A surface that mixes exposed hydrophobic side chains with charges of both signs sets a binder two tasks: cover the greasy part, and leave the polar groups around it with partners or with water. The site here, on a DUF982 domain-containing protein from Rhizobium tubonense, is such a surface, with helical leucines, methionines and a phenylalanine bordered by charged loops. The binder is a nanobody. All structures and binding outcomes below are computed, not measured.

Target sequence: MERDRRIFRPVRILVAGKYKTVHTVMGAGKLLLNQWPREDGPARHKAQMTVLDAFNEEKSPEEVRQALLIAAAEANLDHSN

Starting nanobody: QVQLQESGGGLVQAGGSLRLSCAASGNIKSLIAMGWYRQAPGKEREFVAGIWEGTALYADSVKGRFTISRDNAKNTVYLQMNSLKPEDTAVYYCAAFDEILDRQYWGQGTQVTVSS

Backbone model:
């Protein structure tokens, strides 16, 4: 049974030619880790740290959402707010 | 229920090194992330380093001096702290997140004191 997830208002991000809908901290983290087109961006790094903080209840899911949007902008990925 | 046990803290001179360990035990399903936070007196707790699915992440203040590693077979995370400064003085807390249980866990903390 899937456990409760840390949820935020959905974001659509164009990655590898397909829109991905992201609405959880775990989903954001997996996208930043596995499918991200820019390896060494400072905003990507900060978003990854924000995901870890959210797992440890040091930051909110909304802070992850905002960090993800900044990382997407850094990587020149189309995204919806 | 998962328990985290830190060890390896202590008193060390500036420029020295320490190695912290944190062993997880109990009802572990999938510790996808493990890491270290620290809190100095009168300060907010801050992220130090973390490992998430093999990717290591570091706060800017420790990058290049600290190295995090993990032994998955032992569910143990390590923090090698080199070139220690008095500013690194804090209680260091281990943190872990189990993705299957959707639960986060904290250790009780270990004191690191760096003398000038």
């Amino acid at each position: 049974m899937e456990r409760d997830r840390r949820i935020f208002r959905p974001v659509r991000i164009l990655v590898a030619g397909k829109y991905k809908t992201v609405h959880t901290v775990m989903g954001a983290g997996k996208l930043l880790l596995n499918q991200w087109p820019r390896e060494d961006g400072p905003a990507r790094h900060k978003a990854q740290m924000t995901v870890l903080d959210a797992f440890n209840e040091e930051k909110s899911p909304e802070e992850v959402r905002q960090a993800l949007l900044i990382a997407a902008a850094e990587a020149n990925l189309d995204h919806s707010n | 229920q998962v328990q985290l046990q830190e060890s390896g803290g202590g008193l060390v001179q500036a420029g020295g090194s320490l190695r912290l360990s944190c062993a997880a035990s109990g009802n572990i399903k999938s510790l996808i992330a493990m890491g270290w936070y620290r809190q100095a007196p009168g300060k907010e707790r801050e992220f130090v380093a973390g490992i998430w699915e093999g990717t290591a992440l570091y706060a800017d203040s420790v990058k290049g001096r600290f190295t995090i590693s993990r032994d998955n077979a032992k569910n143990t995370v390590y923090l090698q702290m080199n070139s220690l400064k008095p500013e690194d003085t804090a209680v260091y807390y281990c943190a872990a997140f189990d993705e299957i249980l959707d639960r986060q866990y904290w250790g009780q903390g270990t004191q690191v004191t760096v003398s000038s």

Numbering runs sequentially along each chain, without an antibody scheme. At the start, the nanobody's CDR2 lies against the target's helices, CDR3 reaches the target's Arg6 and Phe55, and framework residues meet its Asp53, Asn56 and Glu58. Each step mutates the reference, the best nanobody so far.

Step 1 puts isoleucine in place of Phe97, methionine in place of Glu99 and tryptophan in place of Asp102, all in CDR3. On the target, Phe97 packs against Arg6 and Phe55, Glu99 grazes Met26 and Lys30, and Asp102 pairs with Arg6 near the like-charged Asp4. Predicted binding after these mutations is far weaker. The variant has no reliable placement, so the cause cannot be traced.

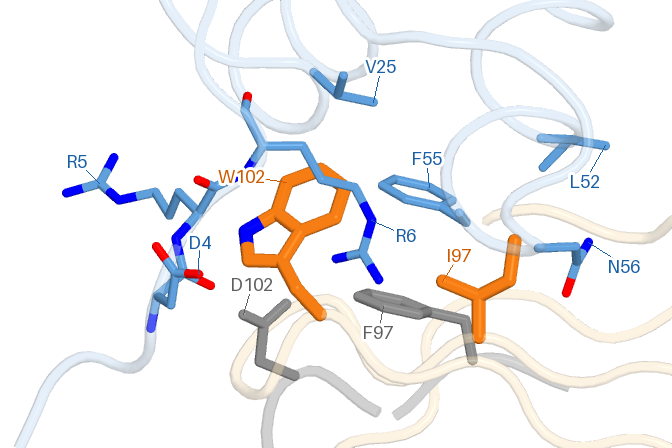
Isoleucine in place of Phe97 and tryptophan in place of Asp102, overlaid on the earlier pose near target Arg6 and Phe55, with old side chains gray, new ones orange and target residues blue. Only one of the repeated predictions is pictured each time, with dashes for its possible hydrogen bonds; the text goes by what most predictions agree on, which may be fewer bonds.

Step 2 tries serine in place of Asp102, the partner of target Arg6. The variant is predicted to roughly match the reference, which stays. A backbone hydrogen bond to Arg6 replaces the salt bridge. Relief from repulsion by the target's Asp4 may offset the lost attraction.

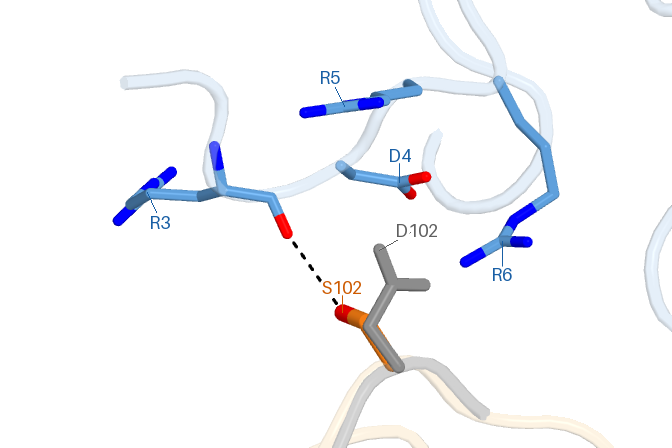
Serine in place of Asp102, beside target Asp4 and Arg6.

Step 3 combines isoleucine in place of Leu57, isoleucine in place of Leu101 and leucine in place of Asp102. Leu57, in CDR2, rests on target Gln48, Met49 and Leu52; Leu101 has no lasting contact; Asp102 pairs with target Arg6. The mutant is classed as about neutral for predicted affinity and is not kept. On the target, Ile57 retains the same partners, Ile101 brushes Glu2, and Leu102 lies against Asp4 with a backbone hydrogen bond to Arg6. The salt bridge again looks dispensable.

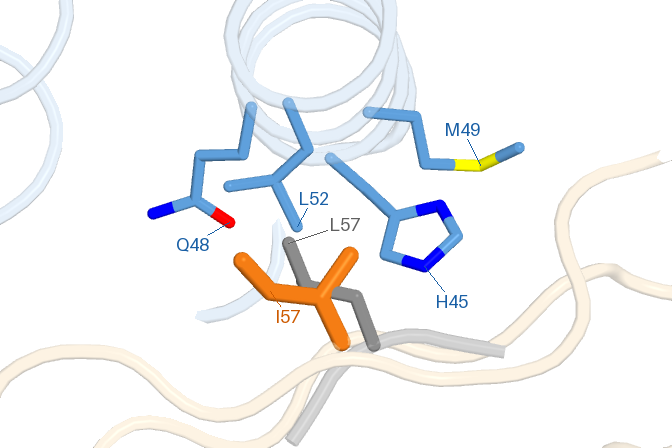
Isoleucine in place of Leu57, beside target Gln48, Met49 and Leu52.

Step 4 uses glutamine in place of Glu53, a CDR2 residue lying on target Leu33, and aspartate in place of Glu99, which skims target Met26 and Lys30. The modelled interface is likely better, and this variant becomes the reference. Gln53 still meets Leu33, while Asp99 only grazes Met26. A neutral amide may be cheaper to hold against a leucine than a carboxylate, but this step cannot separate the two mutations.

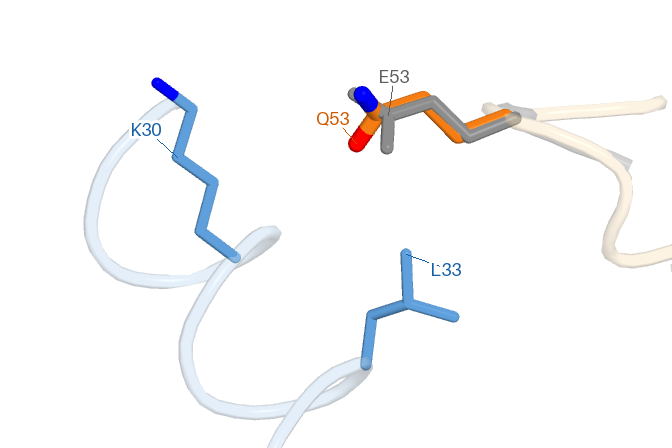
Glutamine in place of Glu53, beside target Lys30 and Leu33.

Step 5 puts methionine in place of Phe97, which contacts target Arg6 and Phe55, and glutamine in place of Asp99, at the edge of target Met26. Binding is predicted to be much weaker. Gln99 settles against Met26, and Met97 keeps Phe55 but loses Arg6. A flexible chain may be a poor substitute for a flat ring here, though Gln99 could share the blame.

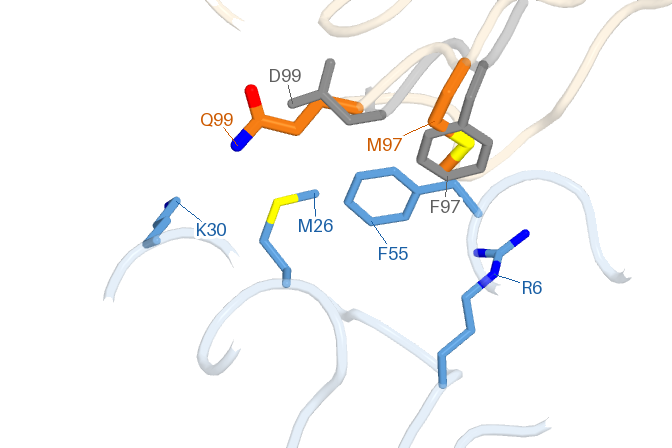
Methionine in place of Phe97 and glutamine in place of Asp99, near target Arg6, Met26 and Phe55.

Step 6 pairs serine in place of Ala96, which just reaches target Asn56, with tryptophan in place of Asp102, opposite target Arg6. The pair is predicted to underperform the reference by a wide margin. Ser96 stays marginal. Trp102 spreads over target Arg3, Arg5, Arg6 and Met26, while the binder's Phe97 loses Arg6. The bulky indole may gain its contacts by displacing a more useful one.

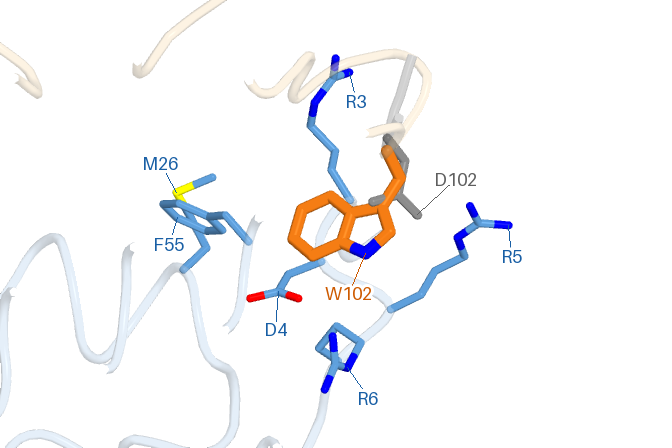
Tryptophan in place of Asp102, among target Arg3, Arg5, Arg6 and Met26.

Step 7 restores glutamate in place of Asp99, which only brushes target Met26. The mutant is classed as reducing predicted affinity. Glu99 forms a salt bridge with target Lys30, while the binder's Tyr58 loses a backbone hydrogen bond to target His45. An exposed ion pair may repay little of the cost of ordering a longer side chain. This isolated reversal suggests that Asp99 contributed to the gain in step 4.

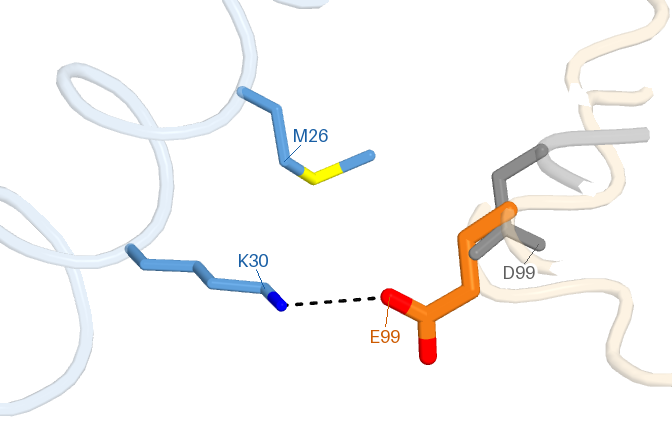
Glutamate in place of Asp99, near target Met26 and Lys30.

Step 8 brings phenylalanine in place of Tyr58, glutamine in place of Asp99 and asparagine in place of Asp102. The old residues meet target His45, Met26 and Arg6, respectively. The modelled interface is likely far worse than that of the reference. On the target, Asn102 hydrogen-bonds to Asp4, Arg6 and the Arg3 backbone, Gln99 skims Met26 and Lys30, and Phe58 loses the bond to His45. Gln99 recurs from step 5, which makes it a suspect without isolating it.

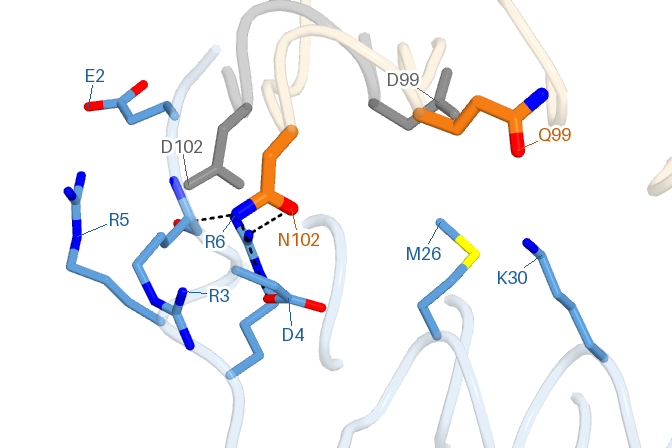
Asparagine in place of Asp102 and glutamine in place of Asp99, near target Arg3, Asp4, Arg6, Met26 and Lys30.

Step 9 tries asparagine in place of Leu57, which covers target Gln48, Met49 and Leu52, and glutamate in place of Asp102, paired with target Arg6. Predicted binding is much weaker. Asn57 retains only Met49, Glu102 finds no stable partner, and other binder contacts with target His45, Arg6 and Glu57 lapse. A small amide probably covers this largely hydrophobic patch poorly, although either mutation could be responsible.

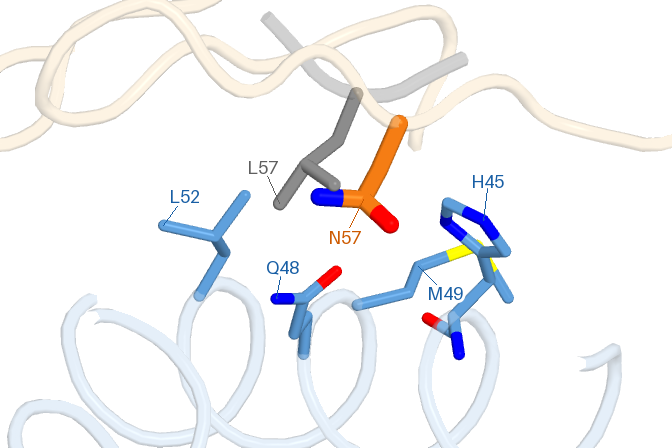
Asparagine in place of Leu57, beside target Gln48, Met49 and Leu52.

Step 10 places asparagine in place of Gln104, a CDR3 residue that lies against target Glu57 and hydrogen-bonds to it. The variant is predicted to outperform the reference and replaces it. Asn104 nestles against target Asn56 and Glu57, and in later comparisons also hydrogen-bonds to target Arg6. The shorter amide seems to fit this polar corner more closely.

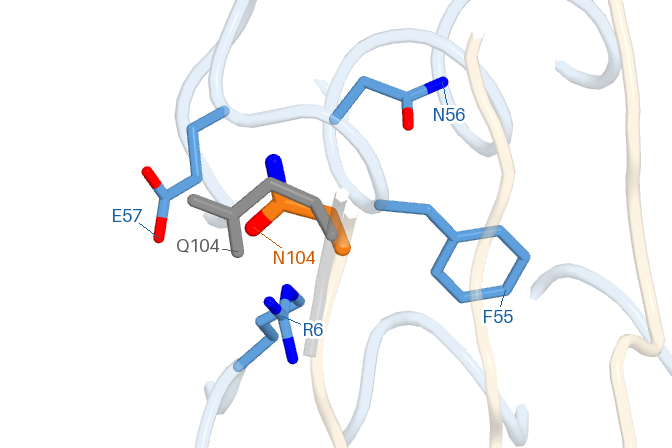
Asparagine in place of Gln104, near target Arg6, Asn56 and Glu57.

Step 11 tests serine in place of Ala33, a CDR1 residue in light contact with target Leu52 and Phe55. The mutant is classed as roughly neutral for predicted affinity, and alanine stays. Ser33 makes the same faint contacts, so its hydroxyl apparently fits without finding a partner.

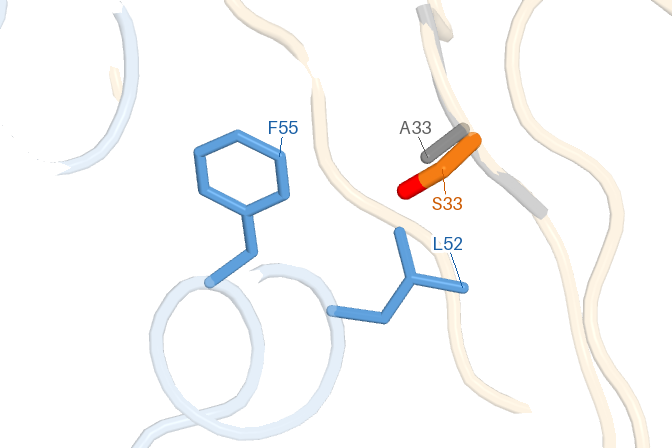
Serine in place of Ala33, near target Leu52 and Phe55.

Step 12 puts tryptophan in place of Phe97, against target Arg6 and Phe55. The modelled interface is likely much worse. Trp97 keeps both partners, and the binder's Asn104 loses contact with target Asn56. That small change hardly explains the drop, though the larger ring may crowd its neighbors.

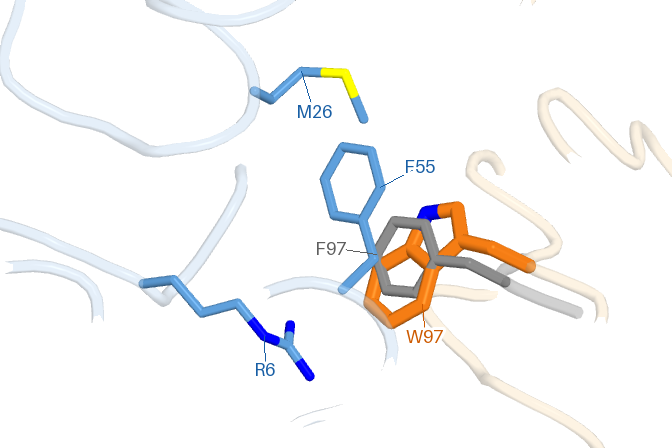
Tryptophan in place of Phe97, near target Arg6, Met26 and Phe55.

Step 13 combines glutamate in place of Gln53, on target Leu33, with tyrosine in place of Phe97, on target Arg6 and Phe55. Predicted binding is about the same, and the reference stands. On the target, Glu53 merely grazes Leu33 and Asn34, and Tyr97 holds Phe55 but not Arg6. Tyrosine appears tolerated where tryptophan is not, although opposing effects of the two mutations could cancel.

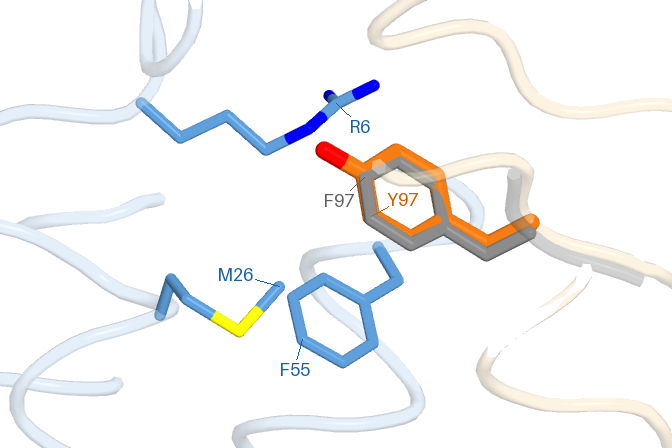
Tyrosine in place of Phe97, near target Arg6, Met26 and Phe55.

Step 14 brings phenylalanine in place of Trp52, tyrosine in place of Phe97 and leucine in place of Asp102. On the target, CDR2's Trp52 covers Gly29, Leu33, Val51, Leu52 and Phe55, Phe97 meets Arg6 and Phe55, and Asp102 pairs with Arg6. The set is predicted to outperform the reference and takes its place. Phe52 gives up target Val51 but adds Met26 and Lys30. Tyr97 adds target Met26, Leu102 lies along target Glu2, Arg3 and Asp4, and Gln53 gains a hydrogen bond to target Asn34. The smaller ring at 52 may let the helices seat more closely, but no mutation can claim the gain alone.

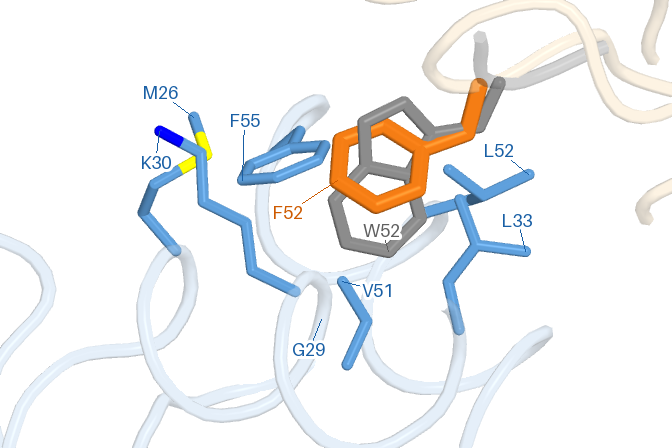
Phenylalanine in place of Trp52, among target Met26, Gly29, Lys30, Leu33, Leu52 and Phe55.

Step 15 tries arginine in place of Gly50, a CDR2 residue just touching target Leu52. The mutant is classed as sharply reducing predicted affinity. No dependable pose emerges. Glycine probably leaves room for the target helix, which a long, charged side chain would obstruct.

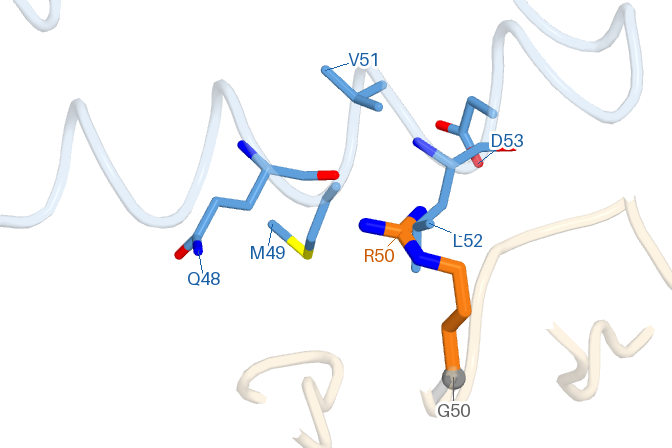
Arginine in place of Gly50, overlaid on the earlier pose near target Met49, Leu52 and Asp53.

Step 16 uses leucine in place of Phe52, which spans the target's helical patch from Met26 to Phe55, and phenylalanine in place of Tyr97, on target Arg6, Met26 and Phe55. The modelled interface is likely worse than the reference's. Phe97 keeps those partners, whereas Leu52 of the binder reaches only target Leu33, Val51 and Phe55. Reduced coverage at position 52 is the more plausible cause.

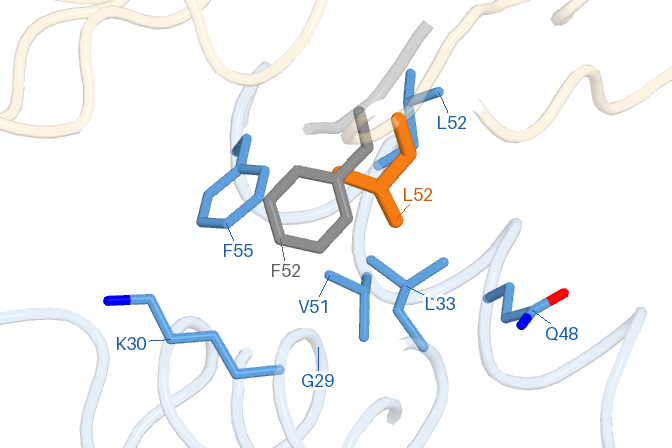
Leucine in place of Phe52, near target Leu33, Val51 and Phe55.

Step 17 puts aspartate in place of Thr55, a CDR2 residue on target Leu33, and glutamate in place of Ala96, just beside target Asn56. Predicted binding is far weaker. The nanobody adopts a different pose, with Asp55 forming a salt bridge to target Lys46 and Glu96 lacking a regular partner. One or both new charges may be hard to accommodate in the original arrangement.

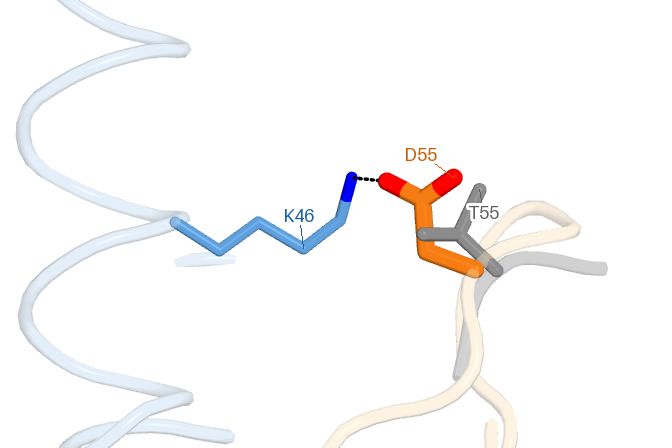
Aspartate in place of Thr55, beside target Lys46, with the old binder overlaid on the new pose.

Step 18 pairs lysine in place of Tyr58, whose backbone bonds to target His45, with lysine in place of Asn104, which meets target Arg6, Asn56 and Glu57. The pair is predicted to underperform the reference. Lys58 keeps the backbone bond. Lys104 gains a salt bridge to Glu57 but loses the hydrogen bond to Arg6, and the binder's Tyr37 loses its bond to target Asn56. A positive charge near Arg6 may cost more than the ion pair returns.

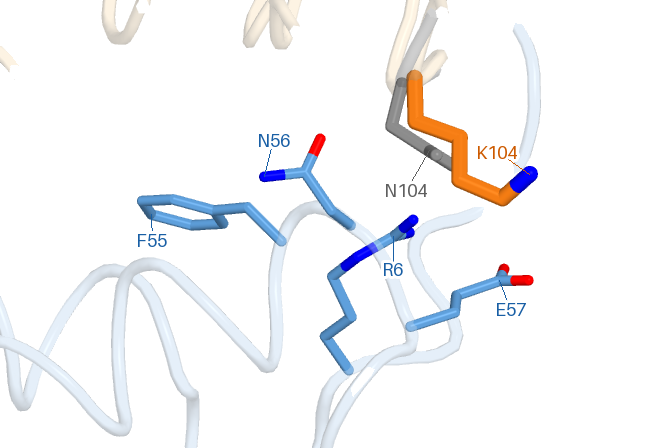
Lysine in place of Asn104, near target Arg6, Asn56 and Glu57.

Step 19 combines isoleucine in place of Gly50, tyrosine in place of Phe52 and alanine in place of Asn104. On the target, Gly50 skims Leu52, Phe52 covers the helical patch, and Asn104 meets Arg6, Asn56 and Glu57. The mutant is classed as greatly reducing predicted affinity. It cannot be placed with confidence. Crowding at position 50 would fit with step 15, but the other mutations may contribute.

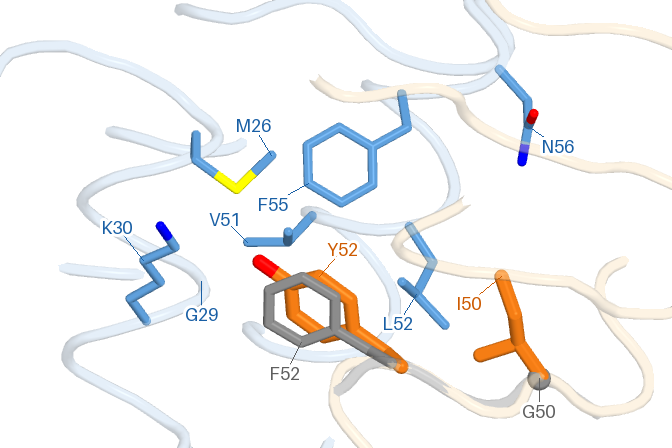
Tyrosine in place of Phe52 and isoleucine in place of Gly50, overlaid on the earlier pose near target Met26, Leu52 and Phe55.

The best design is the reference from step 14, carrying Phe52, Gln53, Tyr97, Asp99, Leu102 and Asn104. It is predicted to bind far better than the start, with a confidently modelled interface.

Final nanobody: QVQLQESGGGLVQAGGSLRLSCAASGNIKSLIAMGWYRQAPGKEREFVAGIFQGTALYADSVKGRFTISRDNAKNTVYLQMNSLKPEDTAVYYCAAYDDILLRNYWGQGTQVTVSS

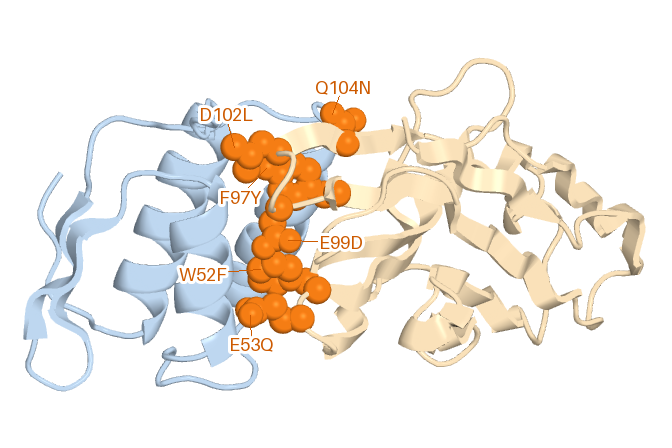
The whole final complex, with the target pale blue, the binder pale orange and side chains that differ from the start as orange spheres.

For this target, the predictions favor covering Met26, Leu33, Leu52 and Phe55 with rings of moderate size: phenylalanine at binder position 52, and tyrosine or phenylalanine at 97. Leucine or isoleucine at binder position 57 suits target Gln48 and Met49. The nanobody's framework, never mutated here, supplies the rest of the footing, with Phe47 on target Met49 and Leu52, and Tyr37, Arg45 and Trp106 along target Asp53, Asn56 and Glu58.

At the rim, the predictions favor the binder's short Asp99 and Asn104 over longer relatives. Gln53 suits target Leu33 and Asn34, though its benefit is not isolated, and position 102 accepts leucine or serine without needing a charge. They argue against bulk at binder position 50 and tryptophan at 97 and, less firmly, against tryptophan at 102, nonaromatic residues at 52 or 97, a small polar residue at 57, and acids at 55 or 96. Added salt bridges to target Lys30, Lys46 or Glu57 come with no predicted gain, so close fit appears to matter more here than extra ion pairs.